The target is a transcriptional regulator from Lachnospiraceae. The site of interest spans parts of its helices, strands and loops, and the binder is an 87-residue minibinder that meets it mainly through its second and third helices.

Target sequence: MSKIKKEYSCALLLANDLIGGKWKLRILWHISHGDNRFSLLTKAIPDISQKVLTTQLKELEQDGIIERTIINDNPPKTIIYDIAEEQSDLIEIVEKLCDYTKEYAKKKSIEVAD

Starting binder sequence: PSKLQQIKSLLKQFGNTPAPEDAPLKEILYVVINRFVRFAKENGNRPKVSSGRRLFGVLEKDIHLIKNPKLKSIAEQIRDLAKEIAQ

A model of the two together, with the target as the first chain:
Amino acid sequence: MSKIKKEYSCALLLANDLIGGKWKLRILWHISHGDNRFSLLTKAIPDISQKVLTTQLKELEQDGIIERTIINDNPPKTIIYDIAEEQSDLIEIVEKLCDYTKEYAKKKSIEVAD
Amino acid sequence: PSKLQQIKSLLKQFGNTPAPEDAPLKEILYVVINRFVRFAKENGNRPKVSSGRRLFGVLEKDIHLIKNPKLKSIAEQIRDLAKEIAQ
Repeated sequence: MSKIKKEYSCALLLANDLIGGKWKLRILWHISHGDNRFSLLTKAIPDISQKVLTTQLKELEQDGIIERTIINDNPPKTIIYDIAEEQSDLIEIVEKLCDYTKEYAKKKSIEVAD
Repeated sequence: PSKLQQIKSLLKQFGNTPAPEDAPLKEILYVVINRFVRFAKENGNRPKVSSGRRLFGVLEKDIHLIKNPKLKSIAEQIRDLAKEIAQ
């Protein structure tokens, strides 16, 4: 069930519900750079638990941000995640936010492993 | 031909190259490349930079896993075209 409401007093409250929290921006960035399977995402984000990753992916899919595709239905199933076509503008915003944050970190002498 | 037309042609060759040793990777890559082509067609035959970036990222991570040399060569050509789109 999506946590998206029928109305918001501010668009940034909607933005927080869509892509906020500790994990969703990192997941989206990695999917947009080719980490398109659960095993690749767990490797790319080693601090996320499998249960939390599953929940985050389900929410992103329910909100139309990513698409989940079953490639092979025979066990073990092969499942890939991809950015929904109409969300390419959102992904460019994520890239720009990442770039902005790297510049901020550089100016403040904050270490970013990149 | 345009980069999109070259990728479409290479995708046809990719699909037609028997490579059972590369299952399910061949199928994964086929779906990803085909989705890229479909999205570009829906965008007036103009692939978006973000779509190129995703395609490049997928291929760059997976190409070393391809066992069939013909399939690998086709994937490398698609990856290089995707890199040009991603800039």

All structures and binding effects here are model predictions, so experiments might show something different. Each design makes one replacement in the baseline, the best binder so far, which at first is the starting sequence.

With asparagine in place of Arg53, in the binder's third helix, the prediction is a regression from the baseline. Arginine lies against the target's His33 and Glu95 and forms a salt bridge with its Glu92. The shorter, neutral asparagine only grazes target Ser32, so lost reach and charge are the likely causes.

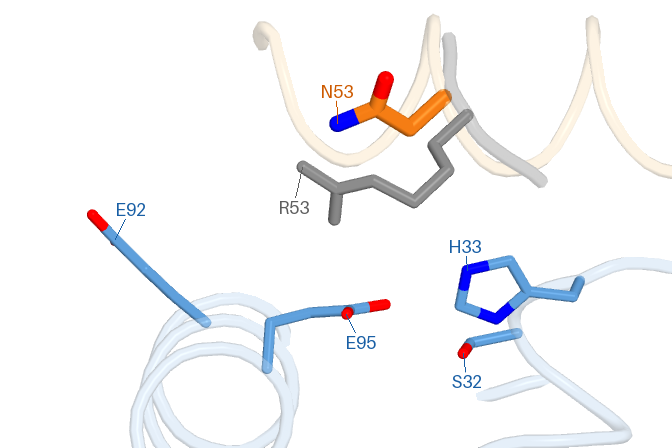
Asparagine (orange) in place of Arg53 (gray), with target Ser32, His33, Glu92 and Glu95 in blue. Here and below, any dashes link polar atoms that lie close in one sampled model; the text counts only contacts that most of the models share.

The takeaway for phenylalanine in place of Glu27, in the second helix, is that predicted binding deteriorates. Glutamate rests against target Ile71, while the ring finds no lasting partner. A hydrophobic neighbor does not guarantee that a hydrophobic replacement will meet it.

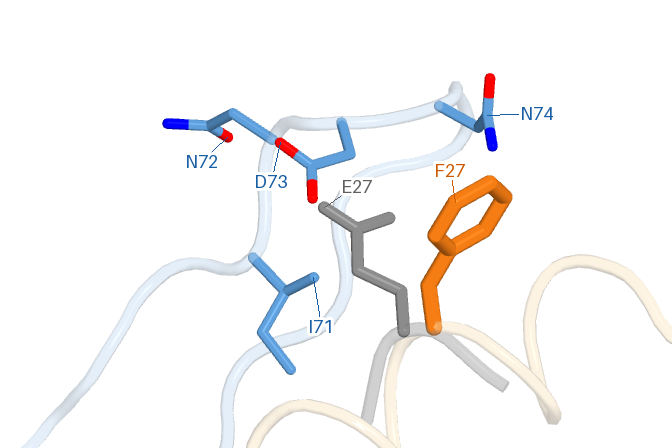
Phenylalanine in place of Glu27, with target Ile71, Asn72, Asp73 and Asn74.

With tyrosine in place of Phe39, also in the second helix, the binder is expected to match the baseline in affinity. Both rings lie against target Glu85, and the added hydroxyl makes no new contact. Phenylalanine stays.

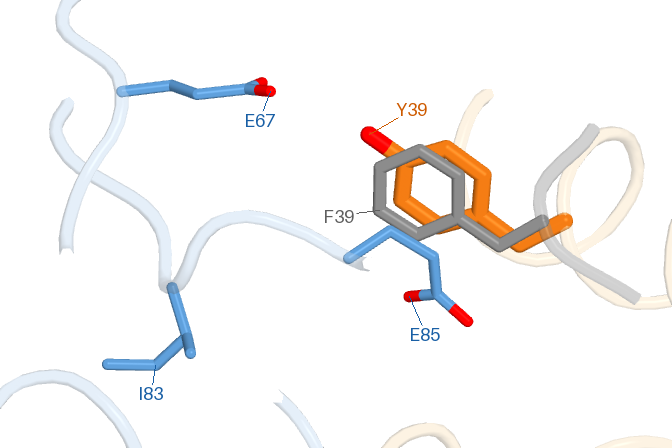
Tyrosine in place of Phe39, with target Glu67, Ile83 and Glu85.

Leucine in place of Val32, in the same helix, is a computed step back from the baseline. Valine skims the target's Asn36 and Ile80, and leucine adds only a faint touch on its Asp82. Elsewhere, binder Ser50 gains a backbone hydrogen bond to target Glu92, and binder Arg53 a salt bridge to target Glu95. These contacts do not explain the loss.

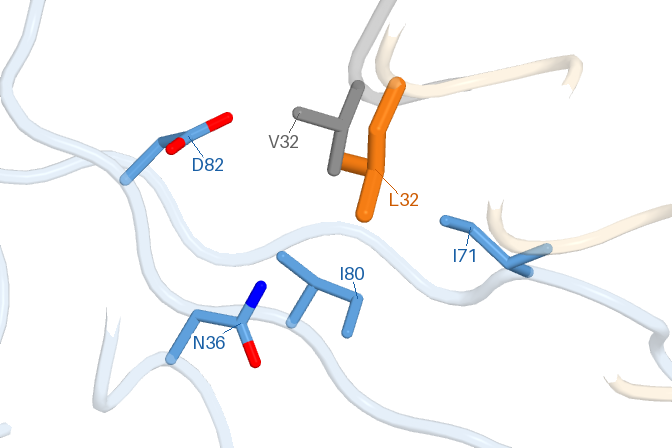
Leucine in place of Val32, with target Asn36, Ile71, Ile80 and Asp82.

For arginine in place of Phe39, the takeaway is that predicted binding improves. Arginine keeps the packing against target Glu85, adds salt bridges to the target's Glu67, Asp82 and Glu85, and hydrogen-bonds to the backbone of its Ile83. A long, positive side chain appears to suit this acidic patch better than either neutral ring. This design becomes the baseline.

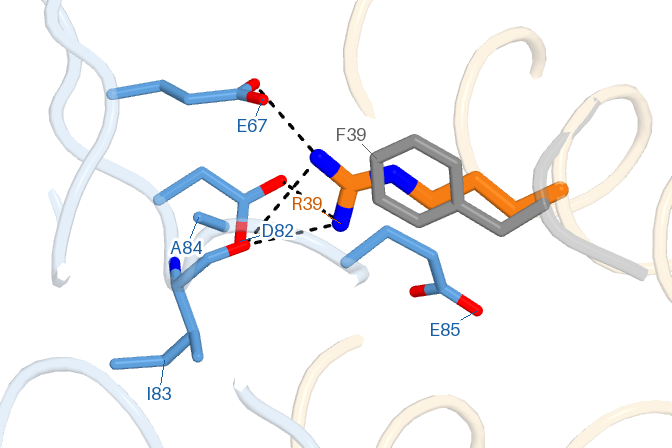
Arginine in place of Phe39, with target Glu67, Asp82, Ile83, Ala84 and Glu85.

With tyrosine in place of Arg53, the binder is expected to lose affinity relative to the new baseline. Tyrosine packs against and hydrogen-bonds to target His33 but gives up the target's Glu92 and Glu95. Binder Ile28 gains contact with target Arg37, while binder Arg39 loses its bond to target Ile83. The gains apparently cannot repay the losses, which include a salt bridge.

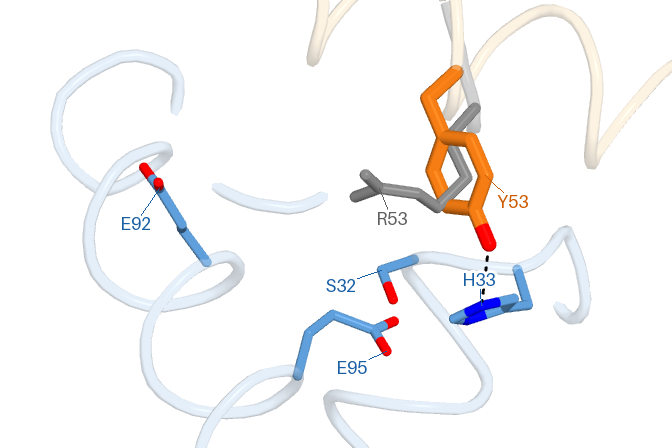
Tyrosine in place of Arg53, with target Ser32, His33, Glu92 and Glu95.

Glutamine in place of Lys48, in a binder loop, brings essentially no predicted change. In this baseline, lysine forms a salt bridge with target Glu85, whereas glutamine hydrogen-bonds to target Ser88. That glutamate also trades its salt bridge with binder Arg39 for one with binder Arg38. The exchanges may cancel out, and lysine stays.

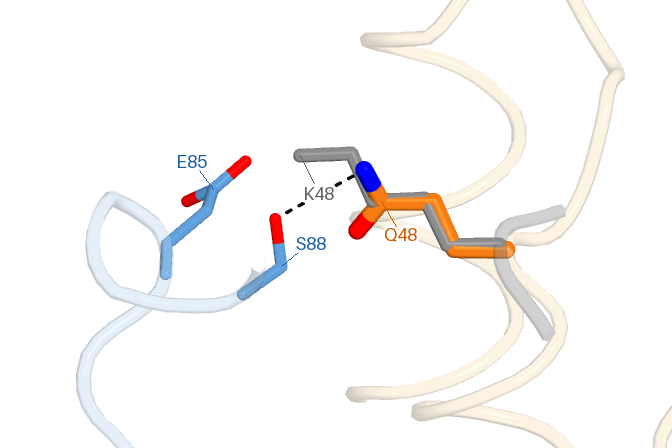
Glutamine in place of Lys48, with target Glu85 and Ser88.

The takeaway for aspartate in place of Arg53 is that modelled binding deteriorates sharply. Aspartate holds none of arginine's contacts and brings a negative charge toward the target's Glu92 and Glu95. Repulsion plausibly explains why it fares worse than the neutral replacements. New contacts from binder Ile28 to target Arg37 and from binder Arg54 to target Glu85 do not rescue it.

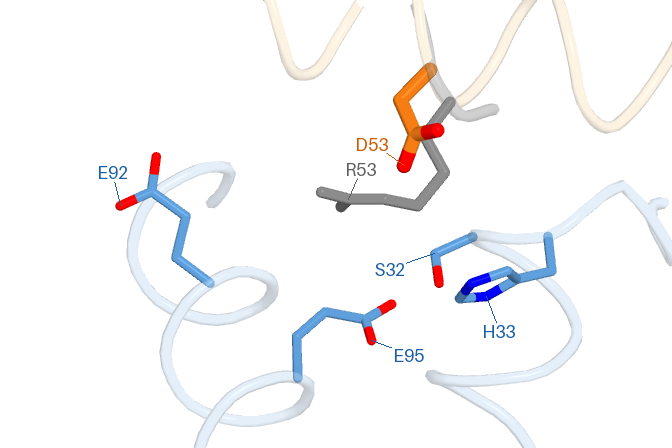
Aspartate in place of Arg53, with target Ser32, His33, Glu92 and Glu95.

With tyrosine in place of Arg54, in the third helix, the binder shows a predicted gain in affinity over the baseline. Arginine touches the target's Ser32 and Ile83 and forms a salt bridge with its Asp82. Tyrosine nestles among the target's Ile31, Ser32, Asn36 and Asp82 and hydrogen-bonds to its Asn36 and the backbone of its Tyr81. The tyrosine's own backbone also bonds to that of target Ser32.

Nearby, binder Arg35 gains a salt bridge to target Glu67, and binder Val58 meets target Asn36. A broad ring with a polar tip seems to fit here well enough to outweigh the lost charge pair. The baseline now carries Arg39 and Tyr54.

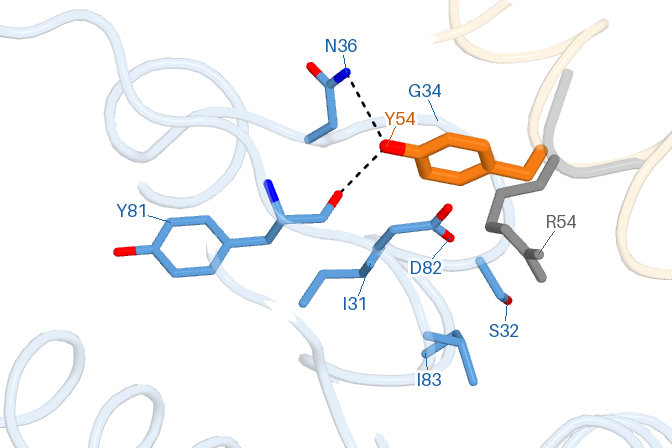
Tyrosine in place of Arg54, with target Ile31, Ser32, Asn36, Tyr81, Asp82 and Ile83.

Glutamate in place of Lys61, in the third helix, is computed to be level with the baseline. Lysine lies against the target's Gly34 and Asp35, pairs with that aspartate and hydrogen-bonds to the backbone of target His33. Glutamate instead touches target Leu40 and sits near the like charge of target Asp35. The contacts leave unclear why this is tolerated, and lysine stays.

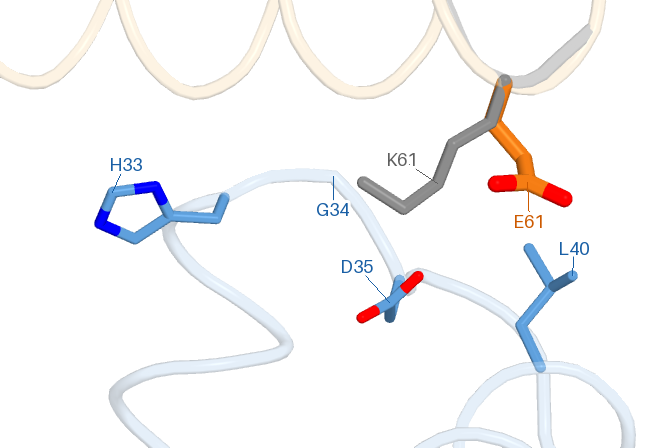
Glutamate in place of Lys61, with target His33, Gly34, Asp35 and Leu40.

For alanine in place of Ile63, in the same helix, predicted binding holds steady. Neither side chain keeps contact with the target, which probably explains the tolerance, although binder Val58 loses touch with target Asn36. The replacement is not kept.

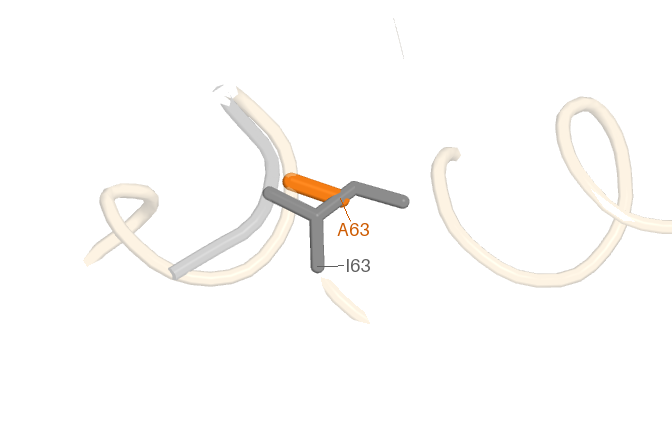
Alanine in place of Ile63, with no target residue close enough to be drawn.

With glutamine in place of Glu27, expected affinity is on a par with the baseline, so glutamate stays. Glutamine preserves the packing against target Ile71 and adds a hydrogen bond to its backbone. Set beside the phenylalanine result, this suggests that keeping the contact matters more than charge.

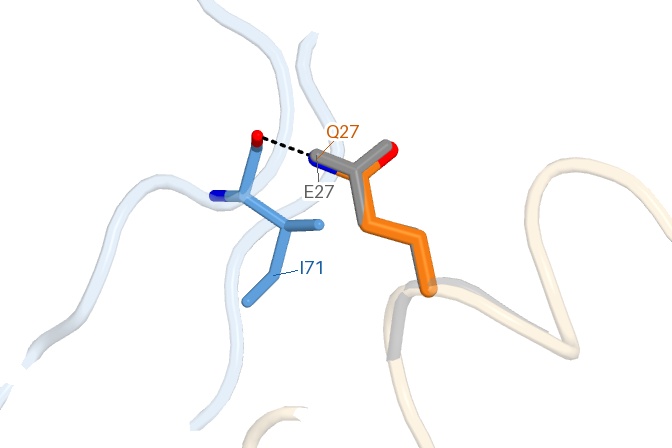
Glutamine in place of Glu27, with target Ile71.

Tryptophan in place of Arg39 is a predicted regression from the baseline. The ring still leans on target Glu85, but the salt bridges to the target's Glu67 and Asp82 and the bond to its Ile83 backbone disappear. Binder Arg35 also loses target Glu67. Aromatic bulk again seems a poor substitute for positive charge here.

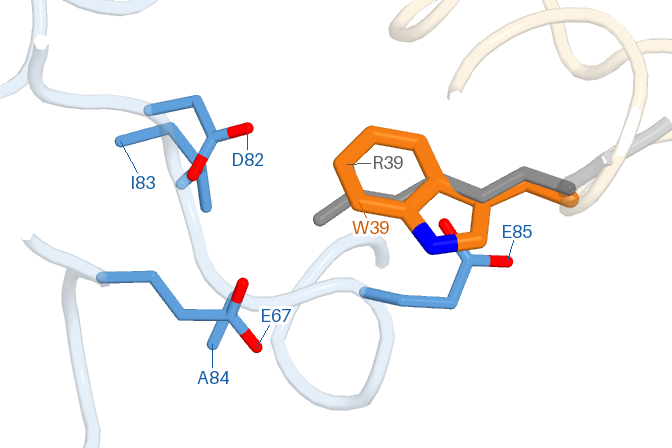
Tryptophan in place of Arg39, with target Glu67, Asp82, Ile83, Ala84 and Glu85.

The takeaway for glutamine in place of Pro24, in the second helix, is that modelled binding holds steady. Proline just brushes target Thr78, and glutamine hydrogen-bonds to it. Such a bond may add little when it merely replaces bonds to water. Proline stays.

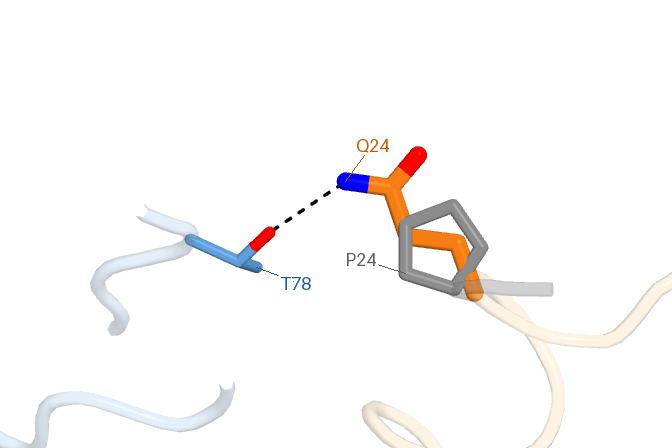
Glutamine in place of Pro24, with target Thr78.

With asparagine in place of Ser50, in the third helix, the binder shows predicted parity with the baseline. Serine lightly touches the target's Ser88, Ile91 and Glu92, and asparagine sits more firmly against the first two. The closer fit brings no evident benefit and is not carried forward.

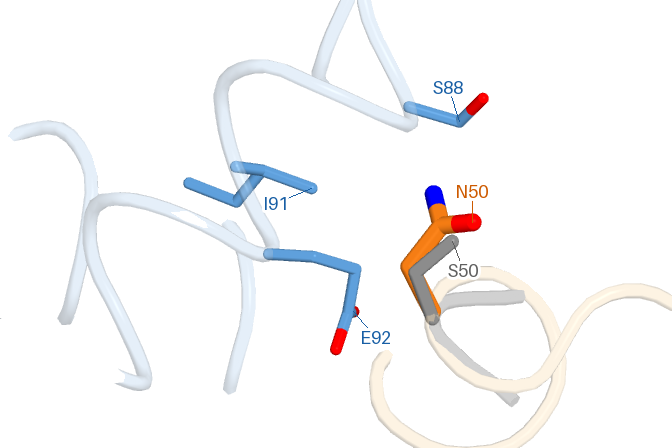
Asparagine in place of Ser50, with target Ser88, Ile91 and Glu92.

Arginine in place of Lys61 gives no appreciable computed change from the baseline. It reproduces lysine's contacts with the target's His33, Gly34 and Asp35, as one long, positive side chain often can for another. Lysine again stays.

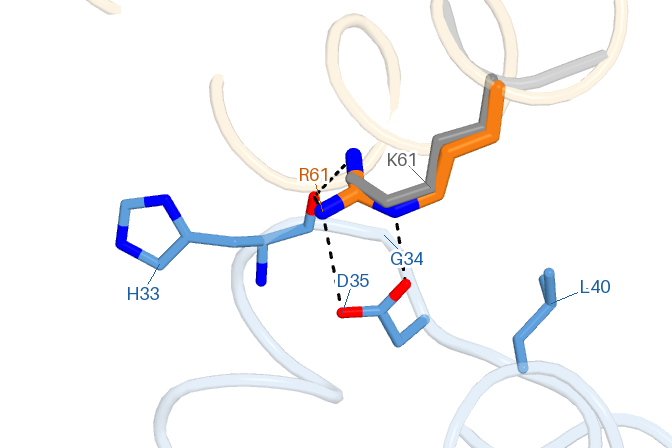
Arginine in place of Lys61, with target His33, Gly34, Asp35 and Leu40.

For tyrosine in place of Arg53, now beside binder Tyr54, predicted binding deteriorates. The ring only grazes the target's Ser32 and His33, and arginine's contacts with target Glu92 and Glu95 are gone. A loss on two different baselines strengthens the case for arginine here.

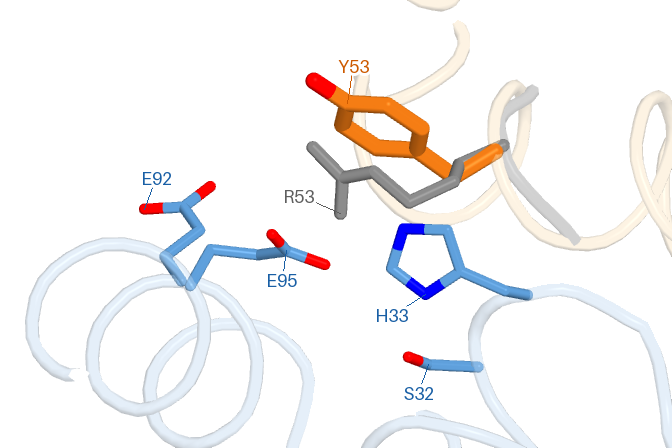
Tyrosine in place of Arg53, with target Ser32, His33, Glu92 and Glu95.

With phenylalanine in place of Asp62, in the third helix, the binder shows a large predicted loss in affinity relative to the baseline. Aspartate forms a salt bridge with target Arg37. The ring lies against that arginine and target Leu40, but this packing apparently cannot replace the charge pair.

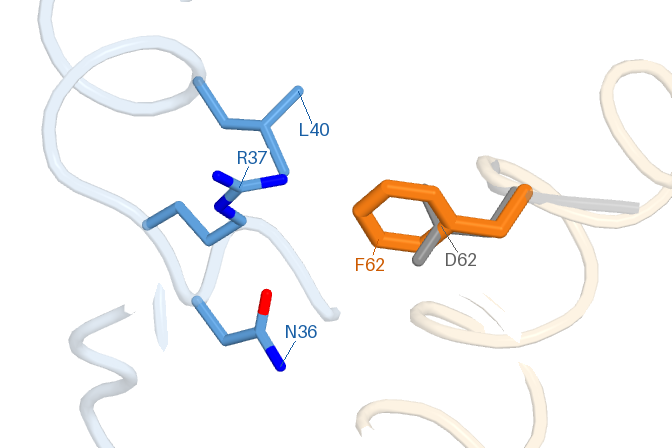
Phenylalanine in place of Asp62, with target Asn36, Arg37 and Leu40.

The best design overall carries arginine in place of Phe39 and tyrosine in place of Arg54. It is predicted to bind far better than the starting binder, and its interface is modelled with confidence.

Final binder sequence: PSKLQQIKSLLKQFGNTPAPEDAPLKEILYVVINRFVRRAKENGNRPKVSSGRYLFGVLEKDIHLIKNPKLKSIAEQIRDLAKEIAQ

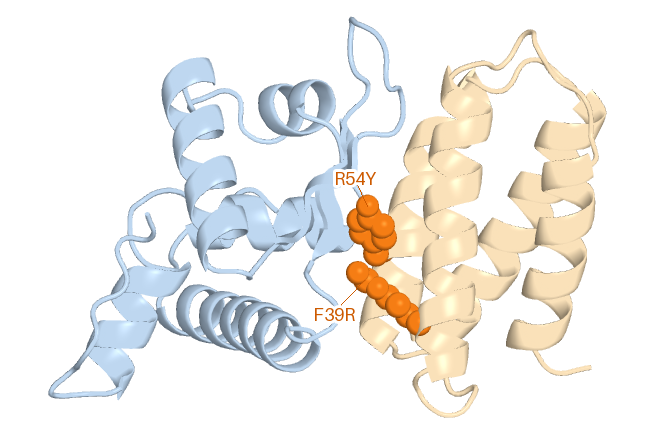
The final complex, with the target pale blue, the binder pale orange and the side chains that differ from the start as orange spheres.

Against this target, the predictions favor matched charges around a well-seated tyrosine. Binder position 39 does best with arginine, which joins binder Arg35 in pairing with the target's Glu67 and Asp82. Binder position 53 favors arginine to reach target Glu92, and position 62 favors aspartate opposite target Arg37. At binder position 54, tyrosine supplies both packing and hydrogen bonds around the target's Ser32, Asn36 and Tyr81. Glutamate or glutamine at binder position 27 keeps contact with target Ile71.

Binder positions 24, 48, 50, 61 and 63 tolerate the replacements tried without predicted gain. The predictions argue against aromatic rings at binder positions 27, 39, 53 and 62 and against leucine at 32 or asparagine at 53. The costliest choices are a negative charge at 53 and phenylalanine in place of Asp62.